Q: Which surface of the target, a putative acyl-CoA N-acyltransferase from Gammaproteobacteria, does this 69-residue minibinder cover?

Target: MQVSLKPMNEEKFREYLNLAIPTYTKNNIESGRWDENGSLEKSKKEYDHLLPEGLESKNNYLFNVIEHNNNNNVGYIWVKVDSKSAFIYDIGIFEDYRRKGYAKSALNLIEGVVAKLGVTSIGLHVFHQNSGAQDLYNNLGYQVVSHNMCKVIST

Starting binder: MEEIVLRLADPEGAREAFLAVYRLARARGFDIVVYLNPLDEDDDRYEIEVDIRDGDRSYIIRLRLEDDN

In silico complex, binder last:
Amino acid sequence: MQVSLKPMNEEKFREYLNLAIPTYTKNNIESGRWDENGSLEKSKKEYDHLLPEGLESKNNYLFNVIEHNNNNNVGYIWVKVDSKSAFIYDIGIFEDYRRKGYAKSALNLIEGVVAKLGVTSIGLHVFHQNSGAQDLYNNLGYQVVSHNMCKVIST
Amino acid sequence: MEEIVLRLADPEGAREAFLAVYRLARARGFDIVVYLNPLDEDDDRYEIEVDIRDGDRSYIIRLRLEDDN
């Protein structure tokens, strides 16, 4: 067992949001889904909708990923669990800990947890430009179920 | 250190137990970590282990389905 999951407290949740909201905004701009104008406010609004009670939001679990050897916080994972399905809204490994297998370990761990809770399918979204994450998910048995596509037709 | 093994009849019971522990830890500020442990080296059966630290006191809750025996 290389990693464990530790529920975020309010301090860690605030730190997570300070990282995640700008990152999500940047990814949406880079992918072409959003223009830059007003995008940060749009991202904040989306997070408020998804987590209306923050850490207390029903069926949402937010964890830090803790590595075993030194108990370092190496990343985070946010999963929503309904009765038979789960959805990973976010997973990340902090830059200094990447390429060490921690993301794979965290995914294996969360899949095992939710399976014990009765979940039979787990999904996620990955941005087109994130080929490294796509490779990881393919190697773990995730399959593409659909594509969201867009085209800028005028300016 | 104290240890409690919960043997639950079905996954719905396991979900309720896990959620209760998760919510309690958050409400009381307990330091918890979650692991998976294999129950048999030659079998796919496993448990959810929740380690709880409240100051100097430590507790382990092990969540198992009845057919994990």
């Amino acid at each position: 067992m290389q990693v464990s999951l530790k529920p975020m407290n309010e301090e860690k949740f605030r730190e997570y949001l300070n990282l995640a909201i700008p990152t999500y905004t940047k990814n949406n701009i880079e992918s072409g889904r959003w223009d830059e104008n007003g995008s940060l406010e749009k991202s904040k609004k989306e997070y408020d909708h998804l987590l209306p009670e923050g850490l207390e939001s029903k069926n949402n679990y937010l964890f830090n990923v803790i590595e075993h050897n030194n108990n370092n916080n190496v990343g985070y994972i946010w999963v929503k669990v309904d009765s038979k399905s789960a959805f990973i809204y976010d997973i990340g490994i902090f830059e200094d800990y990447r390429r060490k297998g921690y993301a794979k370990s965290a995914l294996n761990l969360i899949e095992g947890v939710v399976a014990k809770l009765g979940v039979t399918s787990i999904g996620l979204h990955v941005f087109h430009q994130n080929s490294g994450a796509q490779d990881l998910y393919n190697n773990l048995g995730y399959q593409v179920v659909s594509h969201n596509m867009c085209k800028v037709i005028s300016t | 250190m104290e240890e409690i093994v919960l043997r639950l009849a079905d996954p719905e019971g396991a979900r309720e137990a896990f959620l209760a522990v998760y919510r309690l830890a958050r409400a009381r500020g307990f330091d918890i970590v979650v692991y998976l442990n294999p129950l048999d080296e030659d079998d796919d059966r496993y448990e959810i282990e929740v380690d709880i630290r409240d100051g100097d006191r430590s507790y382990i809750i092990r969540l198992r389905l009845e057919d994990d025996n």

A: The binder's first helix lies across target P7, Y61 and F63, its second strand pairs with the backbone of target L5, and neighboring side chains cover the target helix bearing V113, K116 and L117. All structures and outcomes here are computed, with no experimental confirmation. Each variant is compared with the parent sequence, meaning the best design so far.

Q: How does predicted affinity change with R15F/F18L/L36N/Y46F?

A: Binder R15 hydrogen-bonds to target N59, while binder F18, L36 and Y46 rest against the target helix. Predicted affinity falls sharply, and no reliable pose emerges. Putting polar asparagine beside target L109 and V113 may contribute, but the mutations cannot be separated.

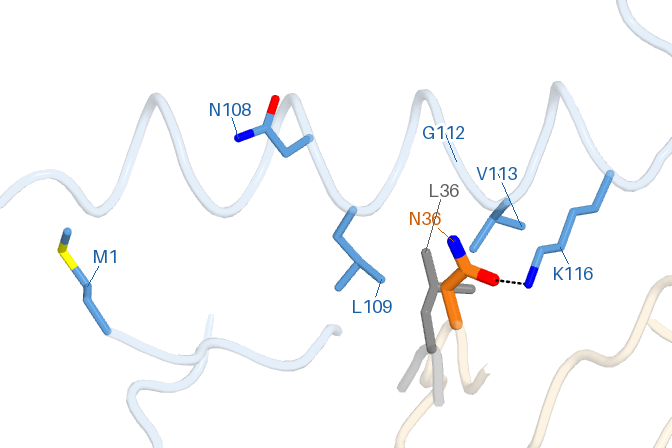
L36N near target L109, G112 and V113, with the old side chain gray, the new one orange and target residues blue. In every panel, a dashed line is a polar contact in that particular model; the text follows the consensus of the predictions, so the two can differ.

Q: Does R15A/Y22L/Y35T/Y46P weaken or strengthen binding?

A: Binder R15, Y22, Y35 and Y46 touch target N59, Y61, S4 and K116, respectively, among others. Predicted binding weakens greatly. The binder's placement becomes uncertain, perhaps because several parts of the interface are trimmed at once.

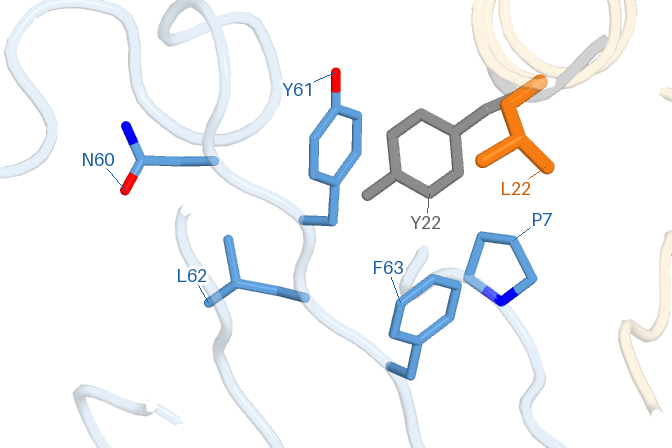
Y22L beside target P7, Y61 and F63.

Q: Is A14R better, worse or the same as the parent sequence?

A: Binder A14, in the first helix, only grazes target K116 and L117. The prediction is far worse, with no dependable pose. Arginine may be too bulky here, or repelled by the target lysine.

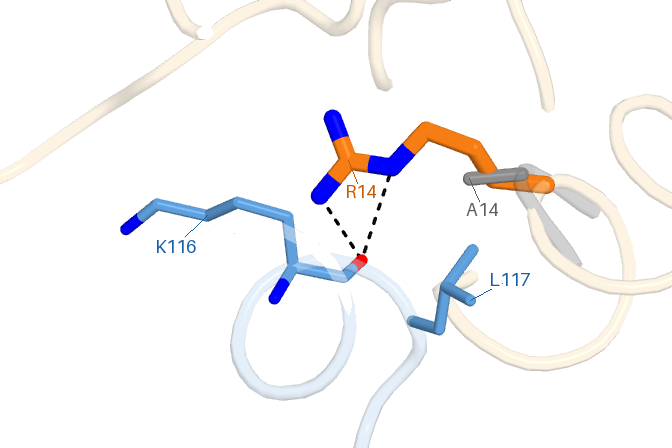
A14R beside target K116 and L117.

Q: What does Y46L do to predicted affinity?

A: Binder Y46, in a loop, lies against target G112 and K116, hydrogen-bonding to the glycine's backbone and, through its own backbone, to the lysine. Predicted affinity falls. No clear pose shows why, though a purely nonpolar side chain may suit this spot poorly.

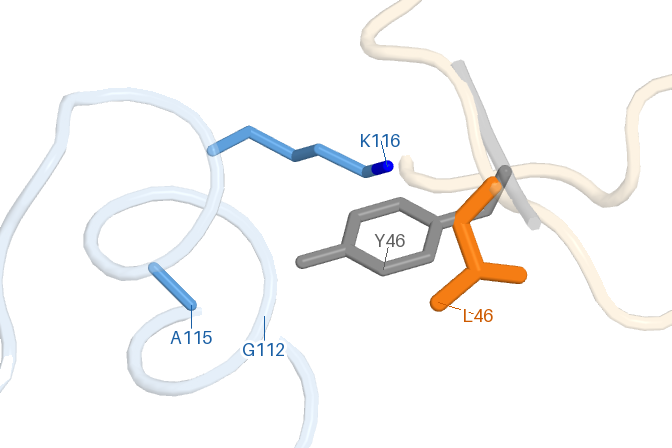
Y46L near target G112, A115 and K116.

Q: Does Y22R strengthen binding or weaken it?

A: Binder Y22 reaches from the helix onto target P7, Y61 and F63, and hydrogen-bonds to the backbone of target L62. Modelled binding weakens greatly, leaving no settled pose. This largely nonpolar patch probably accommodates a charge badly.

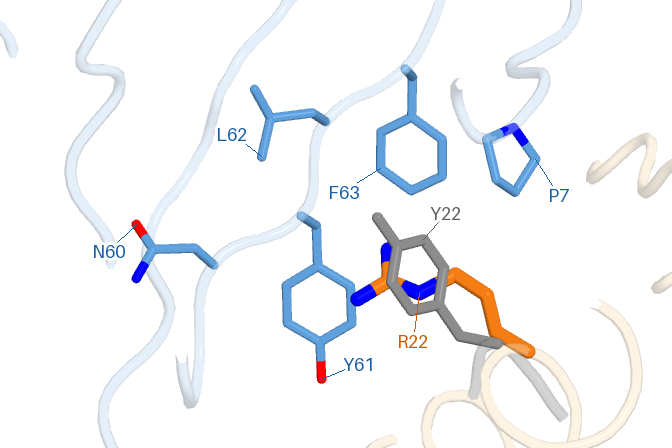
Y22R, laid onto the parent's pose, near target P7, Y61 and F63.

Q: How does L19R/Y22W/R26Q/I32E compare with the parent sequence?

A: Binder L19, Y22 and I32 cover the patch around target P7 and Y61, while binder R26 forms a salt bridge with target E56. The variant is predicted to be far worse and cannot be placed reliably. Charging nonpolar contacts and removing the salt bridge could both matter.

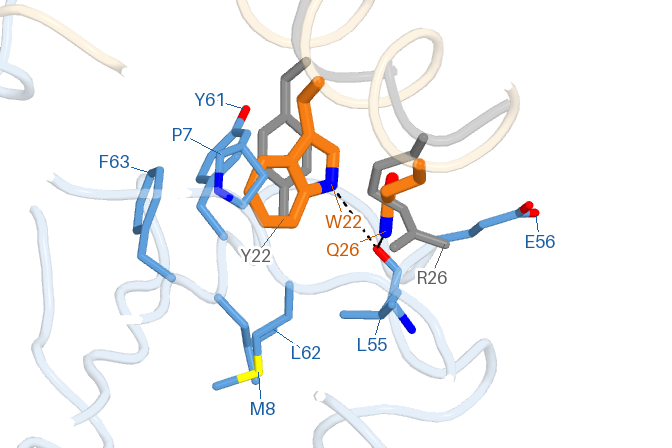
Y22W/R26Q with target P7, L55, E56, Y61 and F63.

Q: Describe the change in predicted affinity from Y46Q.

A: This replaces the loop tyrosine lying against target G112 and K116. Predicted affinity rises, and the variant becomes the parent sequence. Binder Q46 keeps the backbone hydrogen bond to target K116, and binder I48 gains target L117, although binder R15 and F18 lose some contacts. These shifts do not clearly explain the gain, but the contrast with leucine suggests that polarity helps here.

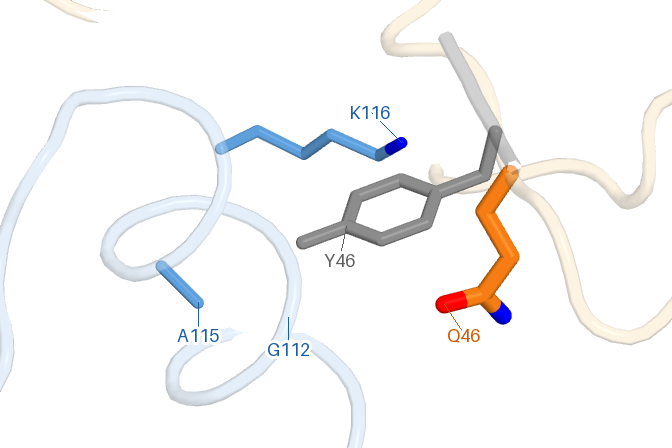
Y46Q near target G112, A115 and K116.

Q: Does Y22N/V34E weaken or strengthen binding?

A: Binder Y22 covers target P7, Y61 and F63, and binder V34 pairs backbone to backbone with target L5. Predicted binding weakens greatly, without a trustworthy pose. Asparagine may cover the patch poorly, and glutamate favors a strand less than valine does.

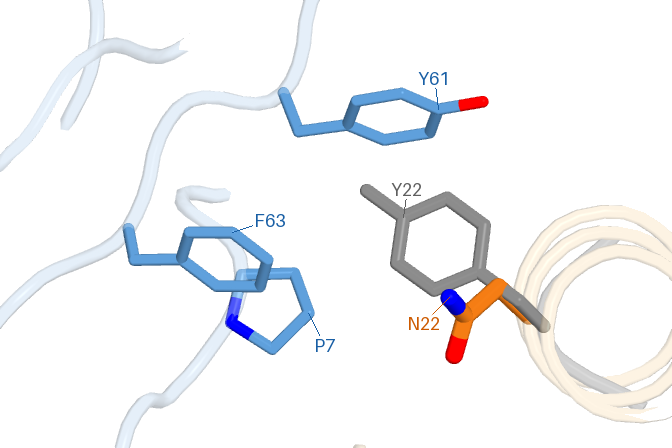
Y22N, laid onto the parent's pose, with target P7, Y61 and F63.

Q: Is A9P/A27R/I32A/R62Y better, worse or the same?

A: Of these binder residues, only I32 in the second strand has a steady contact, with target P7. The prediction is better, and all four mutations carry forward. Binder R27, on the helix, forms a salt bridge with target E56, and binder F18 gains target Y61, F63 and V113. Binder A32 only skims the surface, while P9 and Y62 make no lasting contact. The added charge pair and aromatic packing are plausible causes, but no mutation is isolated.

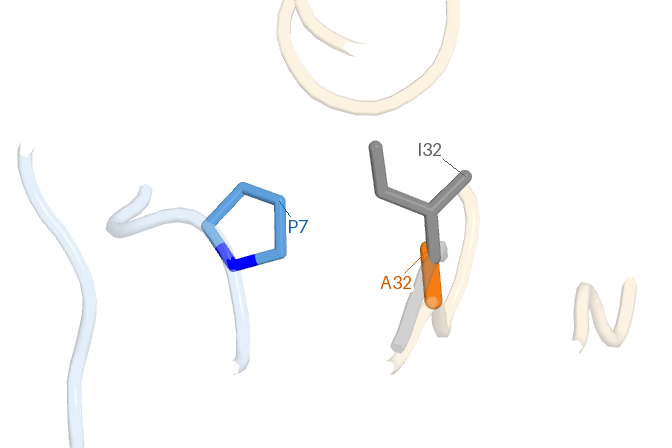
I32A beside target P7.

Q: How does predicted affinity respond to A14G/A32E/D44E/L65F?

A: The old contacts are all faint: binder A32 near target P7, and the others near target K116. Predicted affinity falls steeply. Binder F65 settles against target K116, but binder D31 loses its salt bridge to target K6, and binder V34 and F18 lose packing with target L5 and F63, respectively. Glutamate may disturb the paired strand, and glycine may loosen the helix.

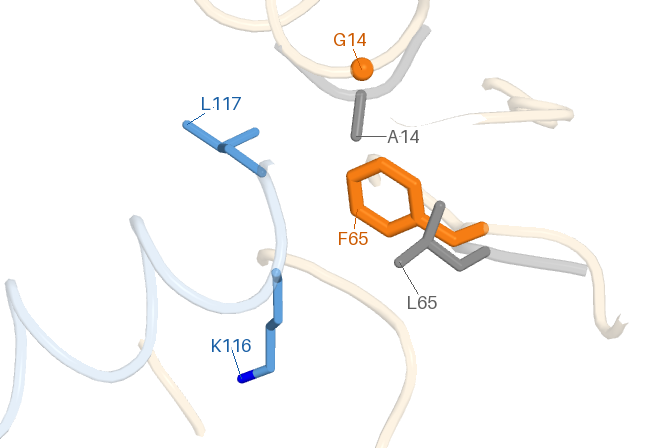
A14G/L65F near target K116 and L117.

Q: Does D31Q/L36Y strengthen or weaken binding?

A: On the second strand, binder D31 pairs with target K6, and binder L36 fits against target L109, G112 and V113. Computed binding weakens greatly, and the pose is unresolved. Glutamine gives up the negative charge, and tyrosine may crowd the target helix; either could be responsible.

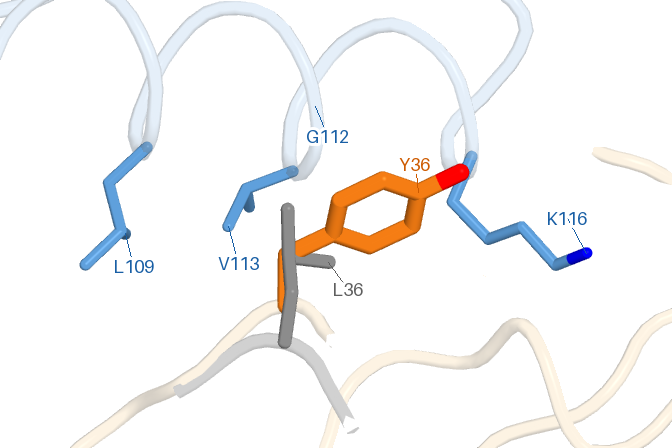
L36Y with target L109, G112, V113 and K116.

Q: How does Y22L/R26P compare with the parent sequence?

A: Binder Y22 sits on the aromatic patch, and binder R26 holds target L55 and E56. The prediction is far worse. Binder L22 still meets target Y61 and F63, but binder P26 merely brushes target M8, and binder R15 loses hydrogen bonds to the backbones of target S83 and L117. Proline removes a salt bridge and probably distorts the helix.

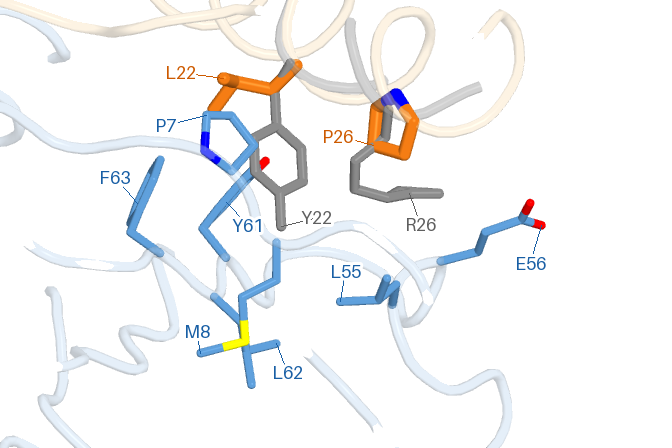
Y22L/R26P near target M8, L55, E56, Y61 and F63.

Q: What happens to predicted affinity with L19W/V33H?

A: Binder L19, on the helix, touches target Y61, and binder V33, on the strand, touches target K6. Predicted affinity rises, and both mutations join the parent sequence. Binder W19 spreads across target E56, S57, K58, N59 and Y61, with a backbone hydrogen bond to that tyrosine. Binder H33 hydrogen-bonds to target S4 and contacts target I66, while binder R23 gains a salt bridge to target E56. The broad indole probably covers the target loop more fully, though histidine may share the credit.

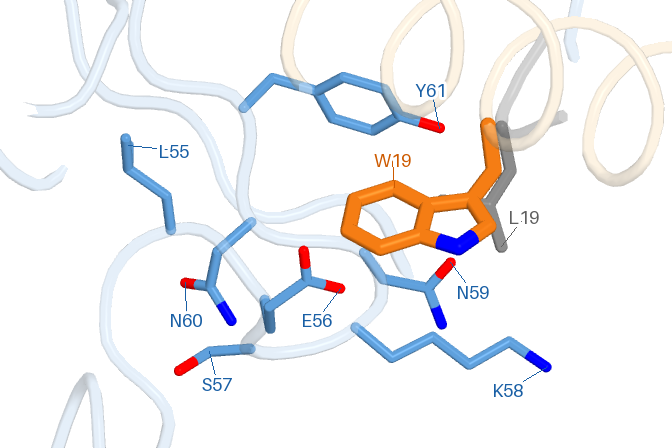
L19W beside target residues L55 through Y61.

Q: Does Y22L alone weaken or strengthen binding?

A: Binder Y22 still contacts target P7, Y61 and F63 and hydrogen-bonds to the backbone of target L62. Predicted binding stays about level, and the parent sequence keeps tyrosine. Leucine retains the packing without the hydrogen bond, suggesting that nonpolar coverage matters most. It also hints that the earlier variants containing Y22L suffer from their other mutations, although their parent sequences differ.

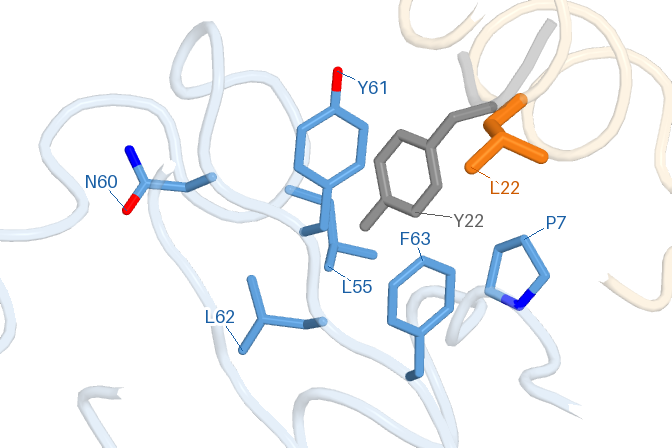
Y22L with target P7, Y61, L62 and F63.

Q: Is R45P better, worse or the same?

A: Binder R45 sits in a loop and has no persistent target contact. The prediction is far worse, with no reliable placement. Contacts do not explain this; proline may reshape the backbone that neighboring binder Q46 presents to target K116.

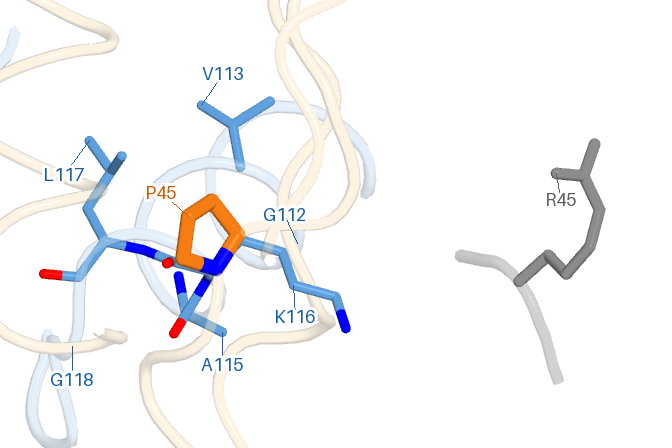
R45P, laid onto the parent's pose, near target G112, K116 and L117.

Q: Describe the change in predicted affinity from Y22F/L36I.

A: Binder Y22 occupies the aromatic patch, and binder L36 touches target G112 and V113. Predicted affinity holds roughly steady, so neither mutation is kept. Binder F22 preserves the packing without the hydroxyl's hydrogen bond, and binder I36 meets target L109, G112 and V113. Similar nonpolar shapes appear sufficient.

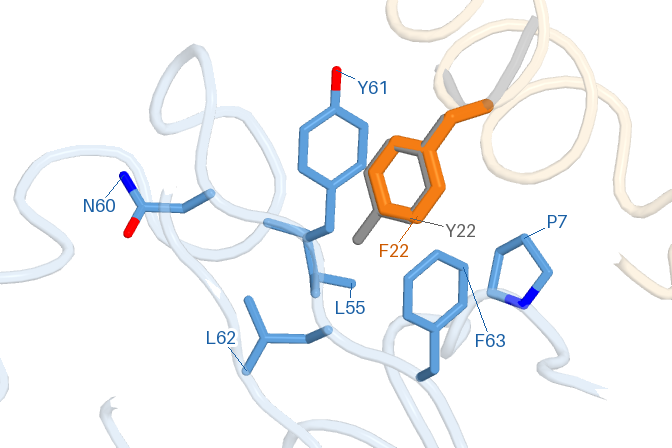
Y22F with target P7, Y61, L62 and F63.

Q: Does P11D weaken or strengthen binding?

A: Binder P11, early in the helix, rests on target G118. Predicted binding weakens greatly, and no convincing pose remains. Aspartate may be costly to strip of water there, or the helix may need proline's rigidity.

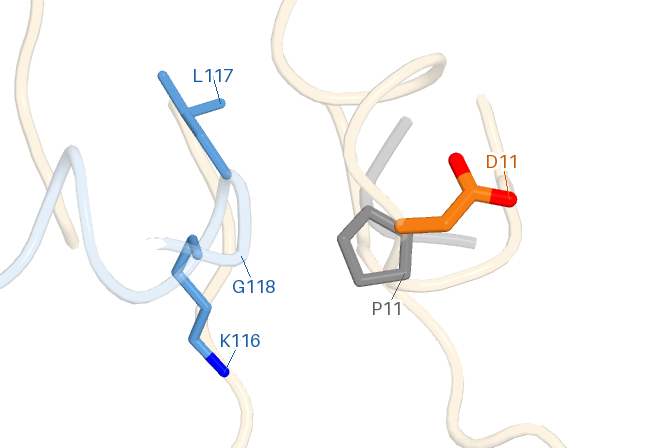
P11D, laid onto the parent's pose, beside target K116, L117 and G118.

Q: Which design comes out best overall?

A: The one carrying A9P/L19W/A27R/I32A/V33H/Y46Q/R62Y, which is predicted to bind far better than the start and has a confidently modelled interface.

Final binder: MEEIVLRLPDPEGAREAFWAVYRLARRRGFDAHVYLNPLDEDDDRQEIEVDIRDGDRSYIIYLRLEDDN

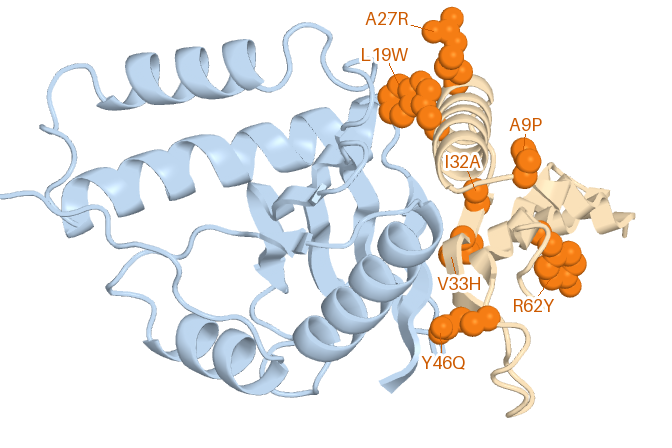
The final complex, with the target pale blue, the binder pale orange and side chains that differ from the start as orange spheres.

Q: What does this target want from a binder?

A: The predictions favor a helix with large hydrophobic side chains around target Y61: binder F18, W19, and tyrosine, phenylalanine or leucine at position 22. Binder arginines 23, 26 and 27 complement target E56, while binder P11 and R15 hold the region around target L117 and G118.

They also favor a strand paired with target L5 through binder V34, with acidic binder D31 facing target K6 and binder H33 hydrogen-bonding to target S4. Against the target helix, the preferred design places aliphatic side chains at binder positions 36 and 48, and polar glutamine at 46. Several of these preferences rest on modelled contacts or grouped mutations alone.

Single mutations argue against aspartate at binder position 11, arginine at 14 or 22, proline at 45 and leucine at 46. Less directly, the predictions disfavor proline at binder position 26, glutamate at 32 or 34, and asparagine or tyrosine at 36.